# Exploring a minibinder against a phage tail assembly protein

The target is a phage tail assembly protein from Paenibacillaceae, possibly a single domain of it.

Target sequence: MENYTLLRPIDFEGERVTEISYDLESLNGGDMLAIERQFLNTSNGNQYIMVKETTKEFQVYVLAKAAGKPVEFFFALKAQDFSQLTMRVNNFFIEAELATMAQAEQQS

Starting minibinder: SDEEEFEEIVEEISEKVKELAEKVKSEEIGELIAKLFDVFAENVREDGLSPEDARDMLEQFFEFLEKAVEKFN

The predicted pose of the binder on its target:
């Protein structure tokens, strides 16, 4: 469970929100498939994106699932907080990719 | 302009990324690191941050890449 304190708190659905709790490590294969379907269904152009994990829209869907919040919440964030949170998702996938590549290097 | 200032920041940090990529034993990982920075920089440009905030984001990402390379190299 990770916690992020907003640099610029917002009012969302009548509540002042000053921080977000999310858990990227809790996402399972079913979650990832649901996220991918949402990403592909809501954007026709996204069907052809080869590196979806670096796309901000995909990263927002991941955040929404990990935080248990609607996607609209993340689009309402101010730019700095939006950039910070999407970077955390970006970095999560990069570490996974580097770990995979490092294992492949050891086996070859 | 802000665009010019952003490009100078990207170029400055891109040089650091190139140096980091040269230290990595795996050429494939080094190439990935350089590509990931280019993609991230473009994403930061799209966020419309001030040059100061953009620099902060790019420096944070560089520090992340540095630590990740150390962990997996």

All structures and binding outcomes here are computational predictions, and none has been measured.

## 1. Positions 53 and 68

The first candidate has tyrosine in place of Asp53, which hydrogen-bonds to target Gln80, and glutamine in place of Ala68, which grazes target Leu98. It is predicted to bind more avidly than the starting design and becomes the parent. Tyr53 lies against target Leu7 and Gln80, Gln68 reaches target Glu95 and Leu98, and binder Lys71 gains a salt bridge to that glutamate. Both larger side chains probably cover more surface, though their contributions cannot be separated.

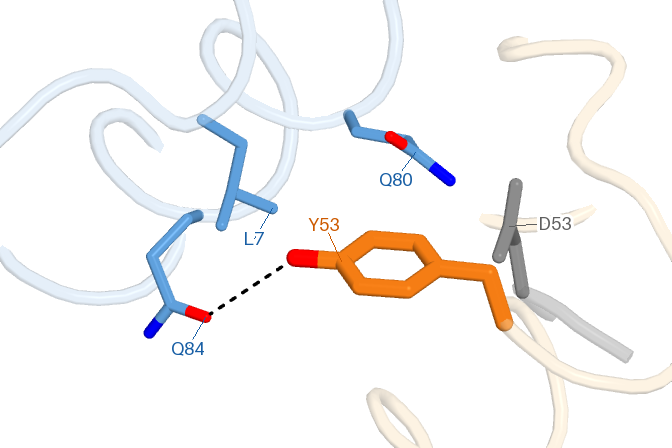
Tyrosine in place of Asp53 near target Leu7, Gln80 and Gln84, with the old side chain gray, the new one orange and target residues blue. Dashes in these pictures mark polar contacts in a single prediction; a bond that most other predictions lack is treated as absent in the text.

## 2. Positions 40 and 47

Tryptophan goes in place of Phe40, which touches target Met87, and glutamate in place of Asp47, which pairs with target Lys56 and contacts Phe82 and Ser83. Carrying these, the binder is predicted to bind far worse than the parent. Trp40 adds target Asn90, while Glu47 keeps its hydrogen bond to Ser83 but loses the salt bridge. The longer acid may be misaligned, or the indole too bulky.

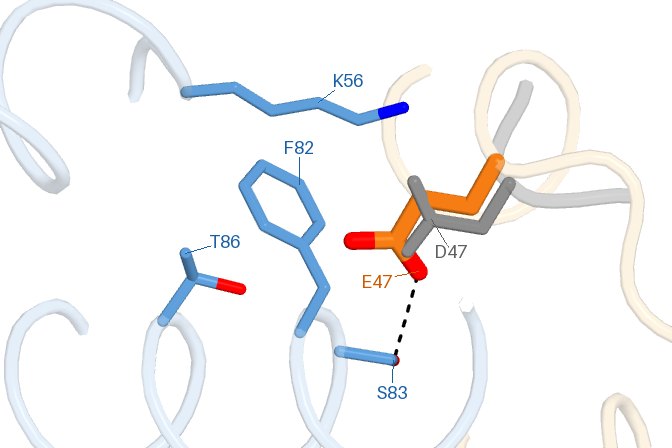
Glutamate in place of Asp47, with target Lys56, Phe82 and Ser83.

## 3. Positions 29 and 35

This candidate has threonine in place of Ile29, which rests against target Met101 and Ala102, and arginine in place of Lys35, beside target Tyr48. Predicted binding is about the same, and the parent stays. Thr29 only brushes the target, Arg35 hydrogen-bonds to the backbone of target Ile49, and binder Glu28 no longer sits near the like-charged target Glu105. Small gains and losses may cancel.

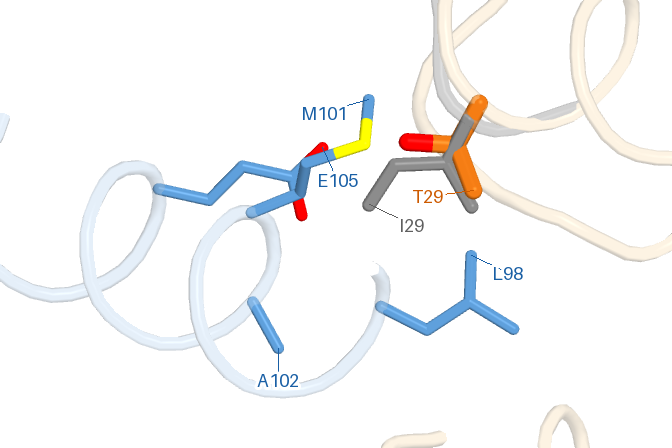
Threonine in place of Ile29, with target Leu98, Met101, Ala102 and Glu105.

## 4. Positions 43 and 46

Histidine goes in place of Asn43, which hydrogen-bonds with target Thr54 and Lys56, and valine in place of Glu46, which skims that lysine. Computationally, the candidate compares unfavorably with the parent. His43 touches target Thr55 and Lys56 without the hydrogen bonds, and Val46 makes no lasting contact. Losing the asparagine's bonds is the likelier cost.

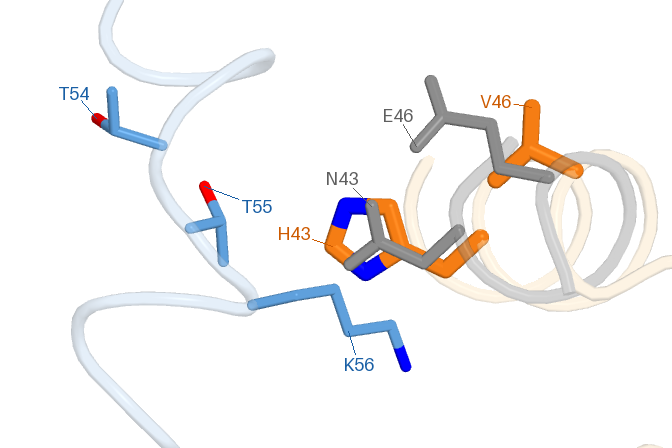
Histidine in place of Asn43 and valine in place of Glu46, with target Thr54, Thr55 and Lys56.

## 5. Positions 49 and 53

Tyrosine goes in place of Leu49, a loop residue against target Ala79 and Gln80, and glutamine in place of Tyr53, which covers target Leu7 and Gln80. This variant is expected to bind much less avidly than the parent. Tyr49 hydrogen-bonds to target Ser83 instead, Gln53 scarcely reaches Gln80, and binder Asn43 loses its contacts. The changes may unseat this end of the interface.

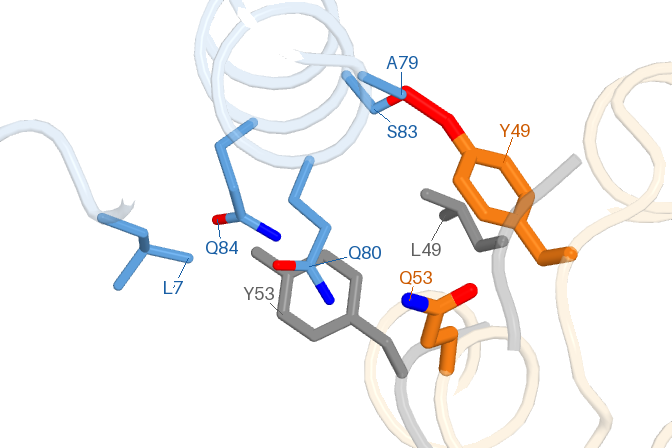
Tyrosine in place of Leu49 and glutamine in place of Tyr53, with target Leu7, Ala79, Gln80 and Ser83.

## 6. Positions 47 and 72

Serine goes in place of Asp47, the partner of target Lys56 and Ser83, and histidine in place of Phe72, which covers target Leu98, Ala99 and Ala102. With these, the binder is expected to bind worse than the parent. Ser47 offers Lys56 only a neutral hydrogen bond, and His72 keeps the same neighbors. The lost charge pair, or a more polar ring on a nonpolar patch, could be responsible.

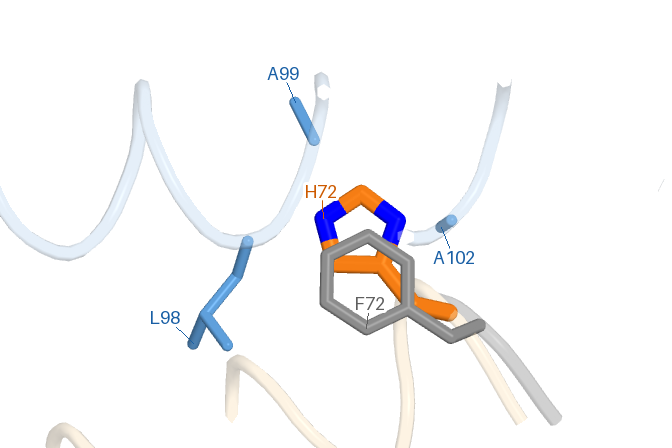
Histidine in place of Phe72, with target Leu98, Ala99 and Ala102.

## 7. Positions 29 and 61

The substitutions are phenylalanine in place of Ile29, beside target Met101 and Ala102, and leucine in place of Phe61, which lies against target Asn91 and Ile94. Modelled binding is much weaker. Phe29 trades Ala102 for target Leu98, and Leu61 makes only glancing contact. The smaller leucine probably underfills the middle of the interface, though Phe29 may contribute.

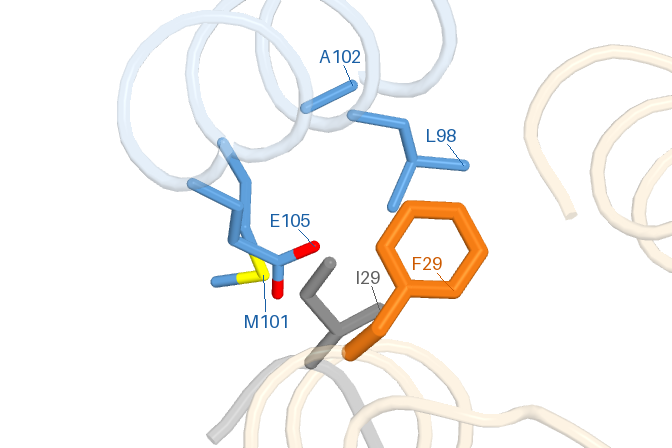
Phenylalanine in place of Ile29, with target Leu98, Met101 and Ala102.

## 8. Positions 43 and 49

Leucine goes in place of Asn43, bonded to target Thr54 and Lys56, and lysine in place of Leu49, against target Ala79 and Gln80. Computationally, this binder compares very unfavorably with the parent. Neither new residue holds a contact, and binder Asp47, Met57 and Phe61 each lose some of theirs. Leucine's side chain cannot hydrogen-bond, and lysine likely suits the small nonpolar site poorly.

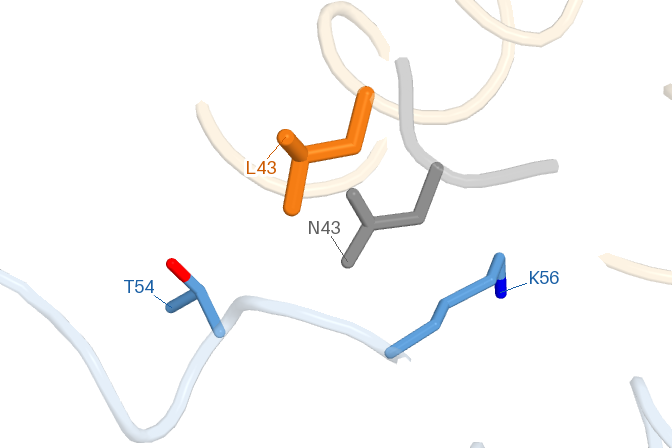
Leucine in place of Asn43, with target Thr54 and Lys56.

## 9. Positions 29 and 57

Phenylalanine again goes in place of Ile29, next to target Met101 and Ala102, now with glutamine in place of Met57, which spans target Ser83, Gln84 and Met87. The variant is predicted to bind less avidly than the parent. Gln57 hydrogen-bonds to Ser83 but leaves the other two. Phe29 touches only target Leu98, and binder Ser26 loses its bond to target Glu105. The new polar bonds apparently do not repay these losses.

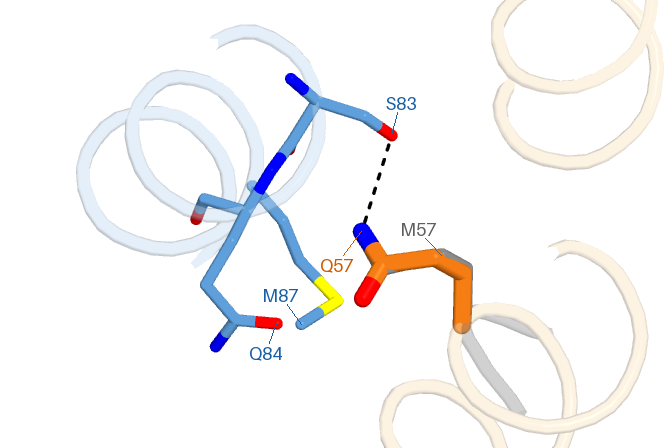
Glutamine in place of Met57, with target Ser83, Gln84 and Met87.

## 10. Positions 35 and 64

Leucine goes in place of Lys35, beside target Tyr48, and tyrosine in place of Phe64, which sits against target Asn91, Ile94 and Glu95. Carrying both, the binder is predicted to bind far worse than the parent. Leu35 loses touch with the target, while Tyr64 gains hydrogen bonds to the target backbone. The contacts do not readily explain so large a drop.

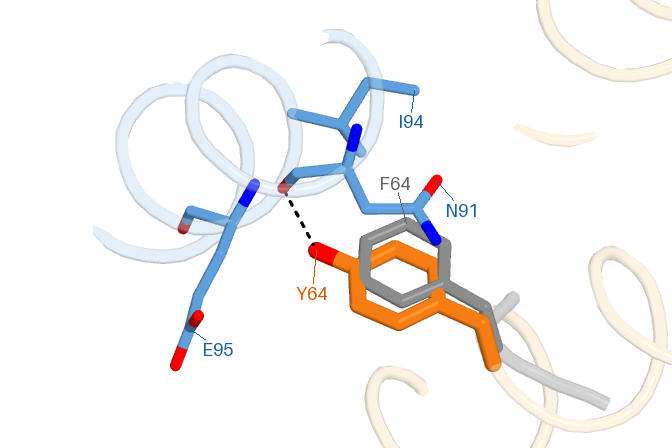
Tyrosine in place of Phe64, with target Asn91, Ile94 and Glu95.

## 11. Positions 53 and 68

Glutamate goes in place of Tyr53, which meets target Leu7 and Gln80, and leucine in place of Gln68, which meets target Glu95 and Leu98. Predicted binding is weaker. Leu68 keeps the same partners, but Glu53 loses Leu7 and binder Phe64 loses Glu95. This fits a preference for a ring at 53, without isolating it.

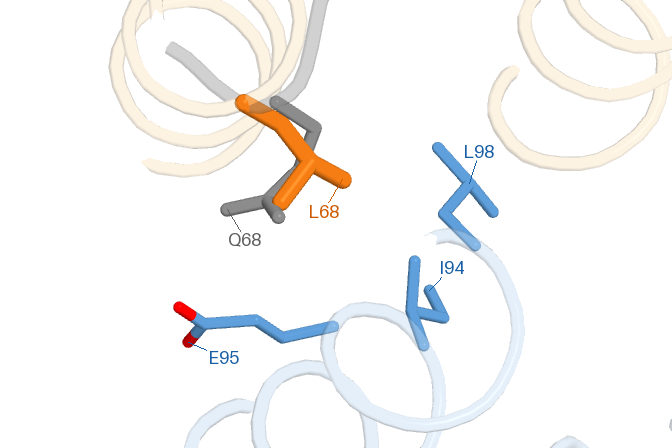
Leucine in place of Gln68, with target Ile94, Glu95 and Leu98.

## 12. Positions 47 and 49

This candidate has tryptophan in place of Asp47, salt-bridged to target Lys56, and valine in place of Leu49, against target Ala79 and Gln80. Its computed binding is far less favorable than the parent's. Trp47 leans on target Lys56 and Ser83 without polar bonds, Val49 falls out of contact, and binder Asn43 loses its hold. Bulk at 47 and short reach at 49 may both disrupt the fit.

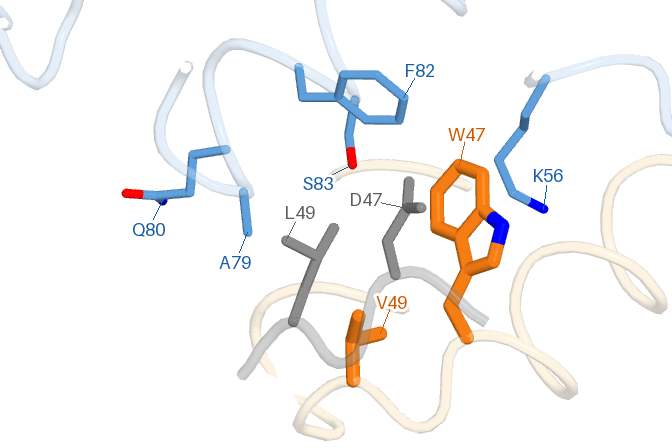
Tryptophan in place of Asp47 and valine in place of Leu49, with target Lys56, Ala79, Gln80 and Ser83.

## 13. Positions 43 and 57

Histidine goes in place of Asn43, bonded to target Thr54 and Lys56, and leucine in place of Met57, across target Ser83, Gln84 and Met87. The variant is expected to bind less avidly than the parent. Leu57 retains Gln84 and Met87, while His43 shifts to target Lys52 and Thr55. As in candidate 4, the missing hydrogen bonds are a plausible cause.

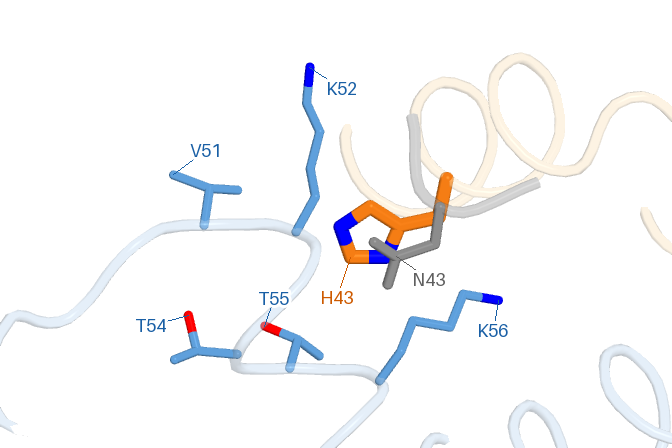
Histidine in place of Asn43, with target Lys52, Thr54, Thr55 and Lys56.

## 14. Positions 32 and 36

Arginine goes in place of both Leu32, which touches target Met101, and Leu36, which touches target Ile94. Carrying the pair, the binder is predicted to bind better than the parent, and it becomes the new parent. Each arginine keeps the old contact and forms a salt bridge with target Glu97. Binder Ile33 and Val39 also gain contact with target Leu98 and Thr54, respectively. Arginine's long stem probably preserves nonpolar packing while its tip reaches the acid.

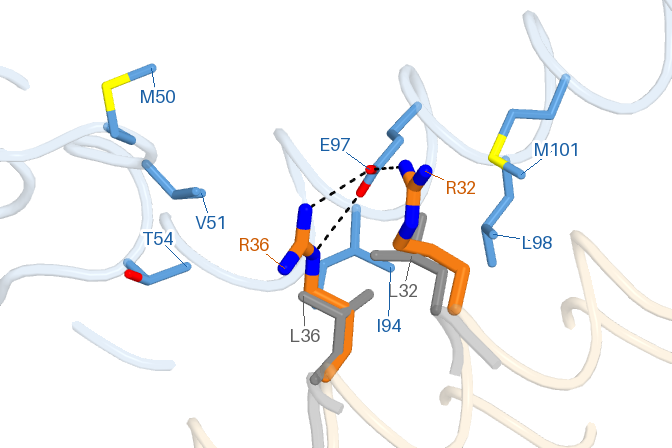
Arginine in place of Leu32 and Leu36, with target Ile94, Glu97 and Met101.

## 15. Positions 64 and 72

Arginine goes in place of Phe64, against target Asn91, Ile94 and Glu95, and tyrosine in place of Phe72, over target Leu98, Ala99 and Ala102. Predicted binding is much weaker. The model cannot place this binder reliably, so its contacts are unknown. Putting a charge where a ring covered Ile94 is one possible cause.

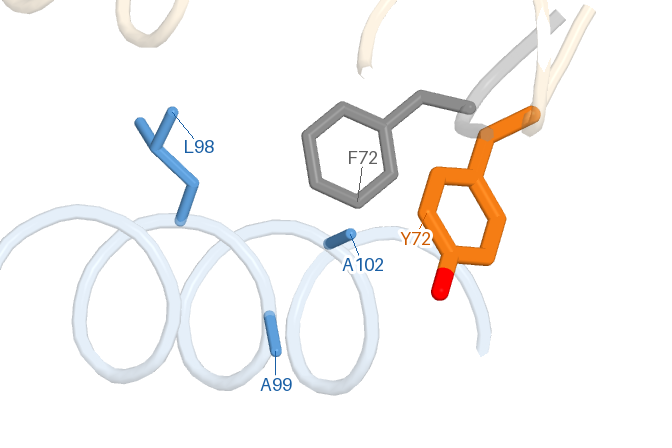
Tyrosine in place of Phe72, laid onto the parent's pose, with target Leu98, Ala99 and Ala102.

## 16. Positions 8 and 72

Tyrosine again goes in place of Phe72, over target Leu98, Ala99 and Ala102, with arginine in place of Glu8, which has no stable target contact. Computationally, the candidate binds comparably to the parent, which stays. Arg8 also stays off the target. Tyr72 hydrogen-bonds to the backbone of Ala99, while binder Gln68 loses target Glu95. Tyrosine seems tolerated, which points to Arg64 as the problem in candidate 15.

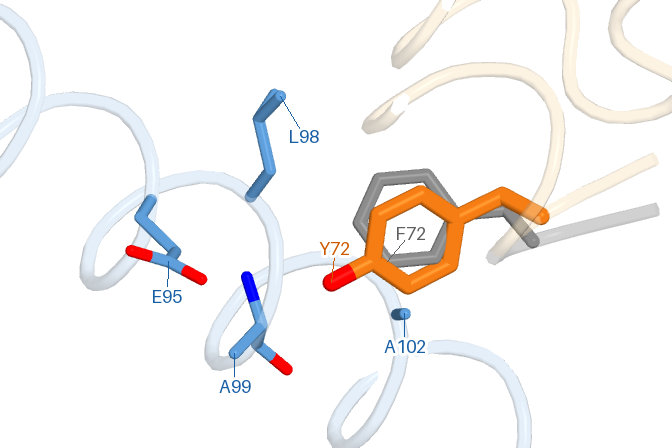
Tyrosine in place of Phe72, with target Glu95, Leu98, Ala99 and Ala102.

## 17. Positions 57 and 72

Leucine goes in place of Met57, across target Ser83, Gln84 and Met87, and tyrosine in place of Phe72, over target Leu98, Ala99 and Ala102. The variant is predicted to bind about as well as the parent and is not carried forward. Leu57 keeps methionine's partners, and Tyr72 repeats its backbone bond. Binder Tyr53 gains hydrogen bonds, while Phe64 and Gln68 lose target Glu95. Leucine's apparent acceptability further implicates His43 in candidate 13.

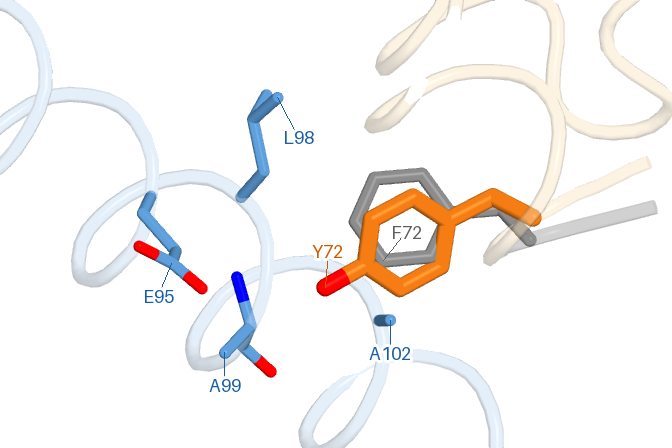
Tyrosine in place of Phe72, with target Glu95, Leu98, Ala99 and Ala102.

## Final design and target preferences

The best design is candidate 14, carrying Arg32, Arg36, Tyr53 and Gln68. Its interface is confidently modelled, and it is predicted to bind better than the start.

Final sequence: SDEEEFEEIVEEISEKVKELAEKVKSEEIGERIAKRFDVFAENVREDGLSPEYARDMLEQFFEFLEKQVEKFN

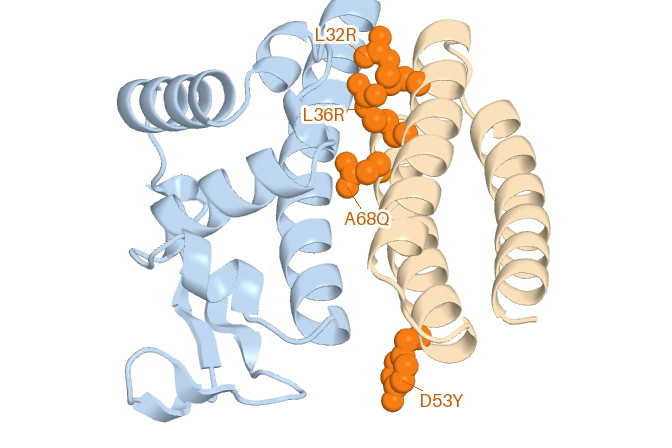
The final complex, with the target pale blue, the binder pale orange and side chains that differ from the start as orange spheres.

The predictions favor a nonpolar center along the target helix running through Met87, Ile94 and Leu98. The binder supplies phenylalanines at 40, 61 and 64, methionine or leucine at 57, and phenylalanine or tyrosine at 72. Alongside, they favor arginines at 32 and 36 facing target Glu97, and Tyr53 together with Gln68. Near target Thr54, Lys56 and Ser83, the preference is for binder Asn43 and Asp47, short polar residues, with Leu49 against target Ala79 and Gln80.

Since substitutions came in pairs, individual blame remains uncertain. Still, the predictions argue against replacing binder Asn43, Asp47 or Leu49, altering the rings at 40, 61 or 64, or putting phenylalanine at 29. They also give little reason to trade established packing for an extra hydrogen bond.